The starting design is an 84-residue minibinder lying against an aspartyl protease from Nitrosospira. All structures and binding effects here come from computation, not measurement.

Target: MNRSFTITTENGLLTSLGTPCHVSHPFNPANGIPECERIEFNACWDTGATKSVITRRVVEALGLKPMKSIRGYLQGVDGGVEKSEAYVINLSLPSKITFHELIVISKSPGDVWWDVLIGMDIISAGKFSVKNVNSNTEWSFSVTPQKGSI

Starting binder: MKTYLIELTFRYILEHEDEEAVFLQTAAKFVEVKNFKEAKKAAKALVKATKADPAFKNYELSLINIFDEKEGRLQGFLSEEQLN

Modelled complex:
């Protein structure tokens, strides 16, 4: 069954695309679902981001530890020469769409309103659309299951 | 010679209990080649090698990224055919 969400405005265009999301330590549901804290955060959807990104707020709230050896880069959020640390998380989006054992990179220092940046690694895994009609925005994301099982 | 980072993203999406469970898996390689055309050839080879890797069984390619580390240029492709 397709799972999707659609957001429609009534009073103007959106200048940024946001949803709530939940983050936890990584797990594969085939190995059982652990009892672990799921924390709600604000996500910003950004087709200009190559990789999905988390802020220090997410890292600290969950006590995440970085991966030992991974290469990361930021497009549009890190203009410096420093490499970013990578983390593994479970990320739940609206309509019960969950990315399991997702590799994300950390944001360089600086204040942003979002806790999680949803990049093309996530967006390209599903169908994403944005349209502006009659001075309102309608946008959506959906995923379609493949045949087979975990 | 220039250094490129090639990163492939593969996806596996299935229904598990009351949710859509999405799994992403990546393969990445730094290559030193003369230009972007050669980097695209290297990406095509990495796609072929990754599809043959048992760890990627049942995964479908969803994104190819080629990043020029020094110039900060990134180009993304959705399939092998776009590398030609």
């Amino acid at each position: 069954m397709n799972r999707s969400f659609t957001i429609t405005t009534e009073n103007g265009l959106l200048t940024s695309l946001g949803t709530p999301c939940h983050v936890s330590h990584p797990f594969n549901p085939a190995n059982g679902i652990p009892e672990c804290e799921r924390i709600e955060f604000n996500a910003c959807w950004d087709t200009g981001a190559t990789k999905s990104v988390i802020t220090r707020r997410v890292v600290e709230a969950l006590g995440l530890k970085p991966m030992k050896s991974i290469r990361g880069y930021l497009q549009g959020v890190d203009g410096g020469v420093e490499k970013s640390e990578a983390y593994v998380i479970n990320l739940s989006l609206p309509s019960k769409i969950t990315f399991h054992e997702l590799i994300v990179i950390s944001k360089s220092p600086g204040d942003v309103w979002w806790d999680v940046l949803i990049g093309m690694d996530i967006i390209s895994a599903g169908k994403f659309s944005v349209k502006n009609v009659n001075s309102n925005t309608e946008w959506s994301f959906s995923v379609t299951p493949q045949k087979g099982s975990i | 010679m220039k250094t490129y980072l090639i990163e492939l993203t593969f996806r596996y999406i299935l229904e598990h209990e009351d949710e859509e469970a999405v799994f992403l898996q990546t393969a990445a390689k730094f290559v030193e080649v003369k230009n972007f055309k050669e980097a695209k050839k290297a990406a095509k080879a990495l796609v072929k090698a990754t599809k043959a890797d048992p760890a990627f069984k049942n995964y479908e390619l969803s994104l190819i990224n080629i990043f020029d580390e020094k110039e900060g240029r990134l180009q993304g492709f959705l399939s092998e055919e776009q590398l030609n």

The binder's second strand pairs, backbone to backbone, with target K96, T98 and H100. Its first strand runs along the target's C-terminal tail, from V143 to I150. Each variant is built on the running best, and its mutations carry forward only if predicted binding improves.

## Variant 1: L14Y/E20A

The thing to know about L14Y/E20A is that it greatly strengthens the predicted interaction. Binder Y14 rests on target S149 and I150, as leucine does. A20 keeps the strand pairing but leaves target V143 and P145, while binder E15 gains a salt bridge to target R3. Removing a glutamate from hydrophobic surroundings may help, though neither mutation is tested alone. Both carry forward.

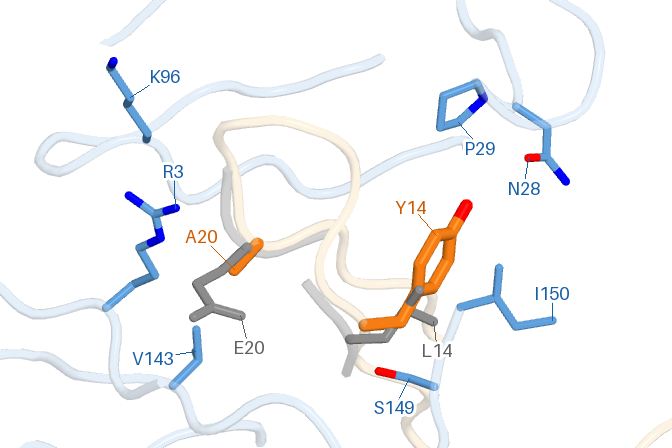
L14Y and E20A, old side chains gray and new ones orange, with target R3, K96, V143, S149 and I150 in blue. Dashes in these pictures mark polar contacts in a single prediction; only those that persist from model to model count as bonds in the text.

## Variant 2: G72R

Predicted affinity after G72R is improved. Neither glycine nor arginine holds a steady target contact from this binder loop here, so the contacts do not explain the gain. R72 joins the running best.

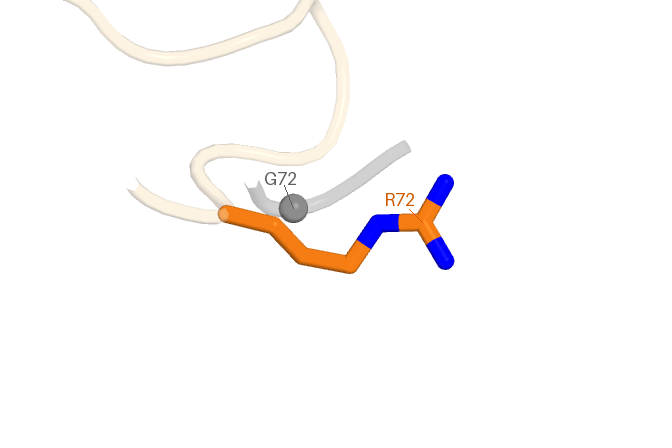
G72R, with no target residue near enough to draw.

## Variant 3: R11Y/Y12S/E71Y

It would seem that R11Y/Y12S/E71Y leaves computed affinity higher. Binder Y11 stays on target A125 without arginine's hydrogen bond, and S12 largely withdraws from target Q146. Binder Y14 now hydrogen-bonds to Q146, perhaps using the vacated room, while Y71 settles against target Y73. The credit cannot be divided, and all three carry forward.

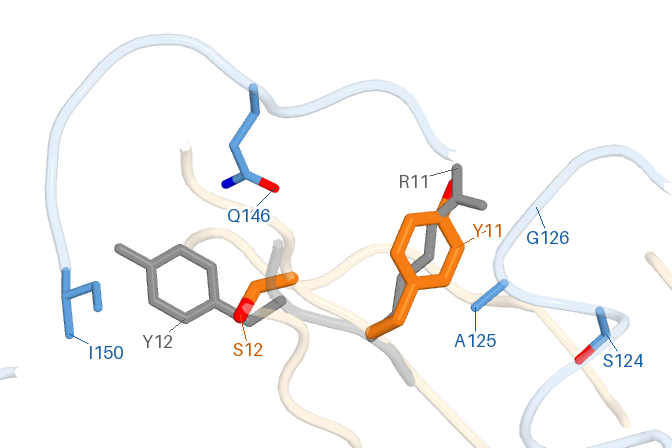
R11Y and Y12S near target S124, A125 and Q146.

## Variant 4: I13G/Y14F

Given I13G/Y14F, the variant is expected to fall far short of the running best. Binder G13 retains backbone pairing with target Q146 but has no side chain to cover V143, T144 and P145. F14, lacking the hydroxyl, loses its hydrogen bond to Q146. Both mutations plausibly loosen the hold on the tail.

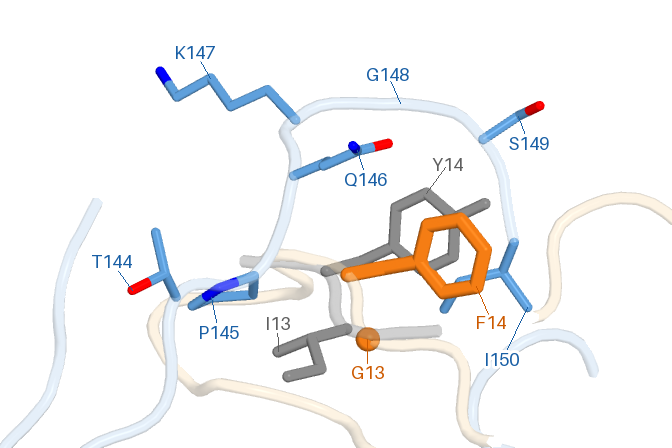
I13G and Y14F along target T144 to I150.

## Variant 5: E7W/A20L/V22Q

Against the running best, E7W/A20L/V22Q is predicted to make a far poorer binder. No reliable placement emerges, so the new contacts are unknown. Tryptophan cannot preserve binder E7's salt bridge to target K51, leucine may crowd the strand pairing, and glutamine would put a polar group against target F99.

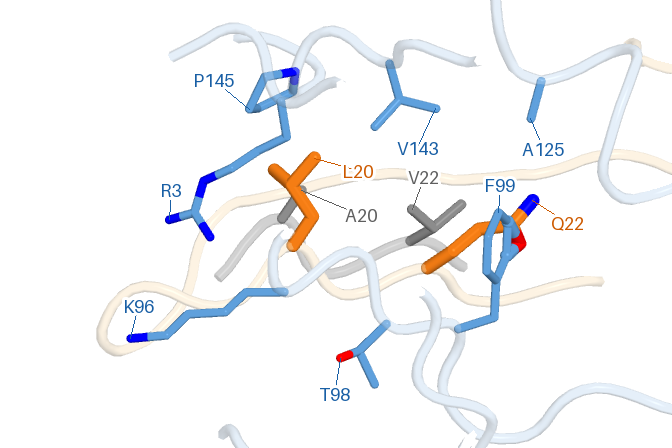
A20L and V22Q with target R3, K96, T98 and F99.

## Variant 6: I13F/Y71V

Introducing I13F/Y71V sharply lowers modelled affinity. Binder F13 still covers target V143 to P145, but its backbone pairing with Q146 goes, as does binder Y14's bond to that residue. The ring may be too bulky for the tail to lie properly. V71 also gives up the contact with target Y73.

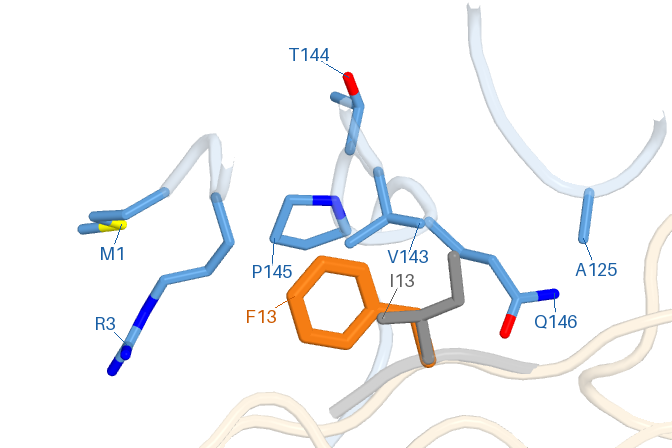
I13F beside target V143, T144, P145 and Q146.

## Variant 7: Y11Q/L78H

The thing to know about Y11Q/L78H is that it weakens the predicted interaction. Binder Q11 adds a hydrogen bond to the backbone of target A125, and H78, like leucine, only grazes target M120 and S124. Binder S62 loses its hold on S124, which may outweigh the new bond.

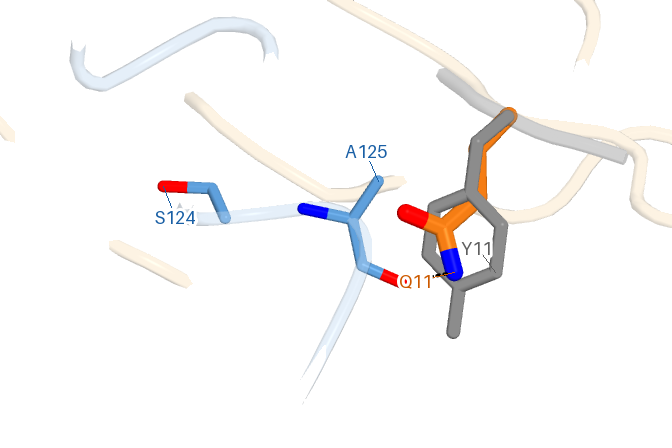
Y11Q next to target S124 and A125.

## Variant 8: A20T/F23L/R72K

Predicted affinity after A20T/F23L/R72K is greatly reduced. Binder T20 keeps the strand pairing and hydrogen-bonds to target R3. However, L23 misses target P29 and I150, which phenylalanine reaches, and K72 leaves target V81. Losing a ring that spans separate parts of the target is a plausible cause, though not an isolated one.

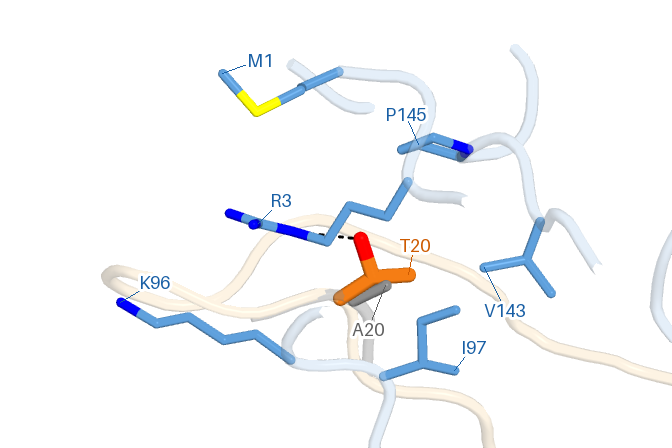
A20T among target R3, K96, I97 and V143.

## Variant 9: I13V/R72N

It would seem that I13V/R72N leaves computed affinity about where it was. Valine, also hydrophobic and β-branched, preserves isoleucine's contacts with the target tail. Binder N72 drops the contact that R72 makes with target V81 in the running best, suggesting it matters little. Neither mutation is kept.

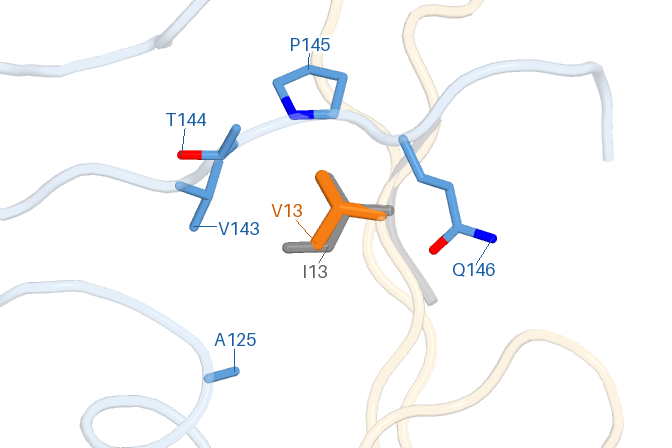
I13V against target V143 to Q146.

## Variant 10: I13S/L63Y

Given I13S/L63Y, binding is expected to fall short of the running best. Binder S13 adds hydrogen bonds to target Q146 and K147 but abandons V143 and T144. Binder Y63 trades target M120 for D121 and S124. The added polar contacts apparently fail to repay the lost hydrophobic packing.

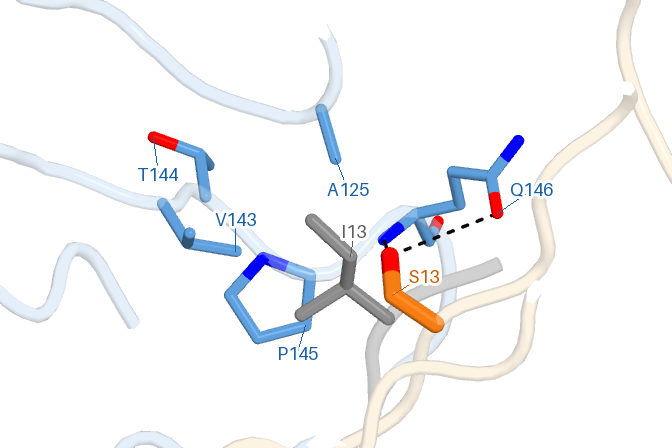
I13S beside target V143 to Q146.

## Variant 11: Y11P/E15L/V22L

Against the running best, Y11P/E15L/V22L is predicted to make a poorer binder. Binder L15 exchanges the salt bridge to target R3 for contact with P145, while L22 keeps its pairing and reaches target V143. P11 still meets target A125, but proline suits strands poorly and may explain the hydrogen bonds lost at target Q146.

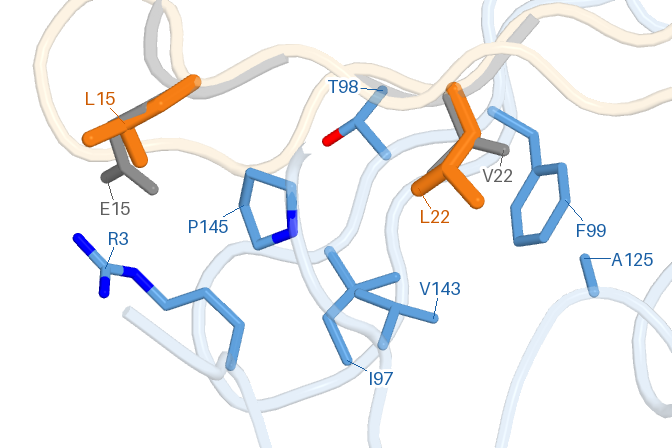
E15L and V22L with target R3, F99, V143 and P145.

## Variant 12: Y14M/A21N

Introducing Y14M/A21N lowers modelled affinity. Binder M14 only brushes the tail that tyrosine covers broadly. N21 gains a hydrogen bond to target H100, but binder E19 loses its own, and binder H16 leaves target P29. The new bond may merely replace an old one while packing suffers.

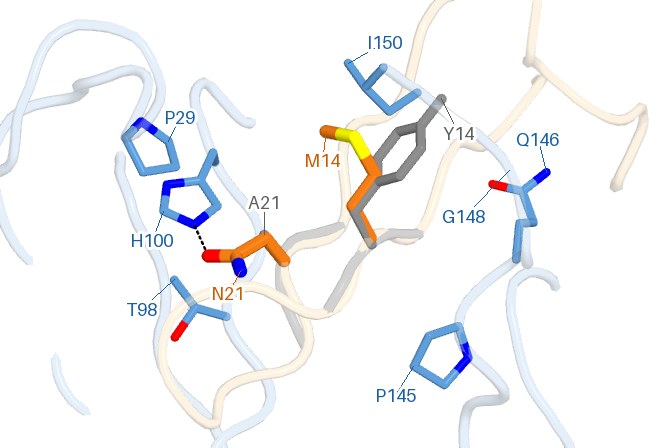
Y14M and A21N near target P29, H100, Q146 and I150.

## Variant 13: H16L/L63V

The thing to know about H16L/L63V is that it greatly weakens the predicted interaction. Binder L16 still touches target P29 and I150, but its side chain cannot hydrogen-bond to P29's backbone as histidine does. The shorter V63 misses target M120, and binder D18 loses its salt bridge to target R3. Any of these could contribute.

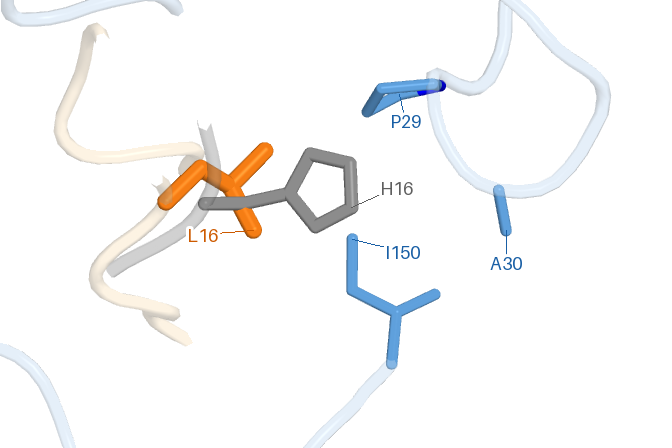
H16L beside target P29, A30 and I150.

## Variant 14: E19W/R73N

Predicted affinity after E19W/R73N is reduced. Binder W19 leans on target K96 but forfeits glutamate's hydrogen bonds to T98 and H100. Binder N73 keeps arginine's bonds to target T50 and Q75 while losing its packing against T50. The polar loss at position 19 looks the likelier cause.

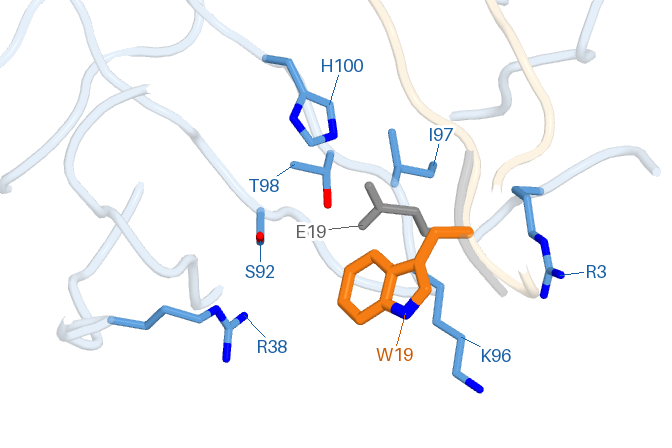
E19W over target K96, T98 and H100.

## Variant 15: Y14W/R72H

It would seem that Y14W/R72H leaves computed affinity essentially unchanged. Binder W14 covers the same tail residues as tyrosine without the bond to target Q146, so aromatic surface may matter more than the hydroxyl. H72 stays on target V81 and hydrogen-bonds to G79's backbone, possibly compensating. The running best stands.

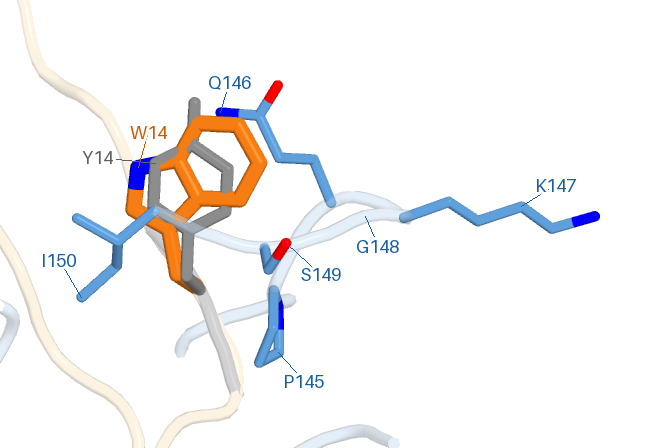
Y14W along target P145 to I150.

## Variant 16: Y11R/L24K/F67S

Given Y11R/L24K/F67S, binding is expected to fall far short of the running best. The complex cannot be modelled with confidence. Earlier designs accommodate R11, so suspicion falls on the other mutations: L24K puts a charge where leucine meets target F99 and L102, and F67S removes a ring from target T50.

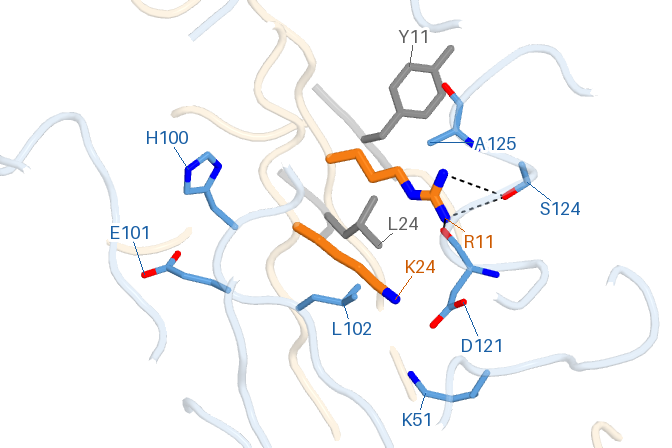
Y11R and L24K with target L102, D121 and A125.

## Variant 17: N65Q

Against the running best, N65Q is predicted to leave binding about the same. The longer side chain reaches target T50, which asparagine hardly touches, and hydrogen-bonds to its backbone. That gain may be offset by binder R72 leaving target V81. The mutation is not kept.

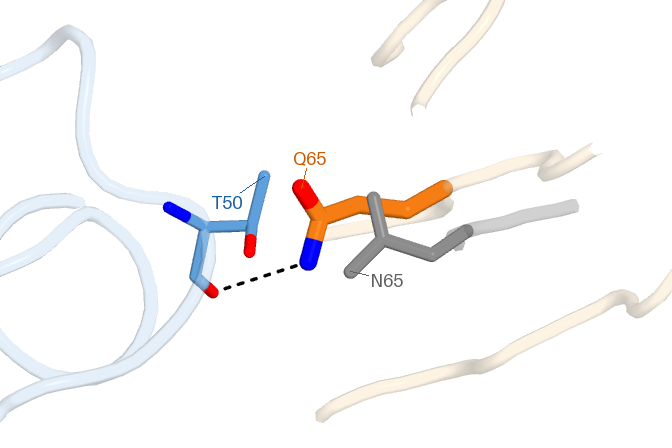
N65Q beside target T50.

## Variant 18: V22I/Y71G/S79T

Introducing V22I/Y71G/S79T lowers modelled affinity. Binder I22 keeps its pairing and adds target V143, while position 79 has no lasting contact either way. G71 loses target Y73, and the neighbouring binder arginines shed contacts with target V81, T50 and Q75, suggesting a slackened loop.

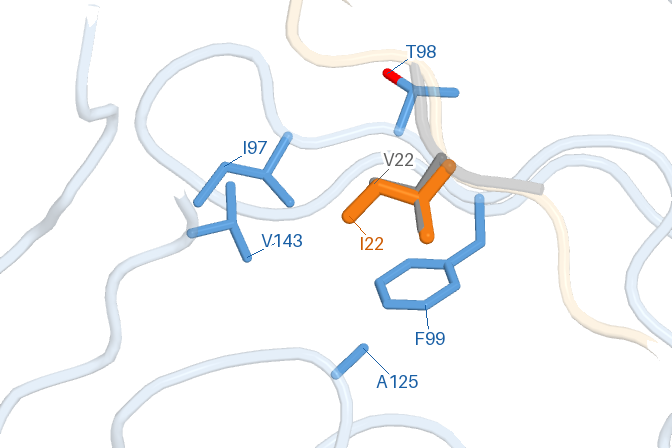
V22I near target T98, F99 and V143.

## The best design and what the target wants

The best predicted binder is variant 3, carrying R11Y/Y12S/L14Y/E20A/E71Y/G72R. It has a confidently modelled interface and is expected to bind far better than the start.

Final binder: MKTYLIELTFYSIYEHEDEAAVFLQTAAKFVEVKNFKEAKKAAKALVKATKADPAFKNYELSLINIFDEKYRRLQGFLSEEQLN

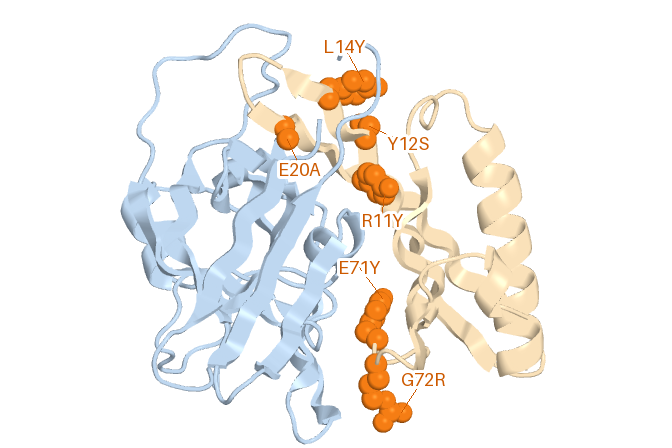
The final complex, target pale blue and binder pale orange, with side chains that differ from the start as orange spheres.

The predictions favor a binder strand paired with target K96 to H100, carrying glutamate at 19, alanine at 20, valine at 22, phenylalanine at 23 and leucine at 24. Against the target's tail, they favor isoleucine or valine at binder 13 and tyrosine or tryptophan at 14. Around this core, binder H16 bonds to target P29, acidic E7, E15 and D18 meet the target's basic side chains, L63 covers target M120, and Y71 rests on target Y73.

Most mutations are tested in groups, so these preferences remain inferences. The predictions argue against glycine, serine or a large ring at binder 13, extra bulk at 20, polar side chains at 22 and 24, and removing the rings at 14, 23 or 71. They give little reason to trade snug packing for an extra hydrogen bond.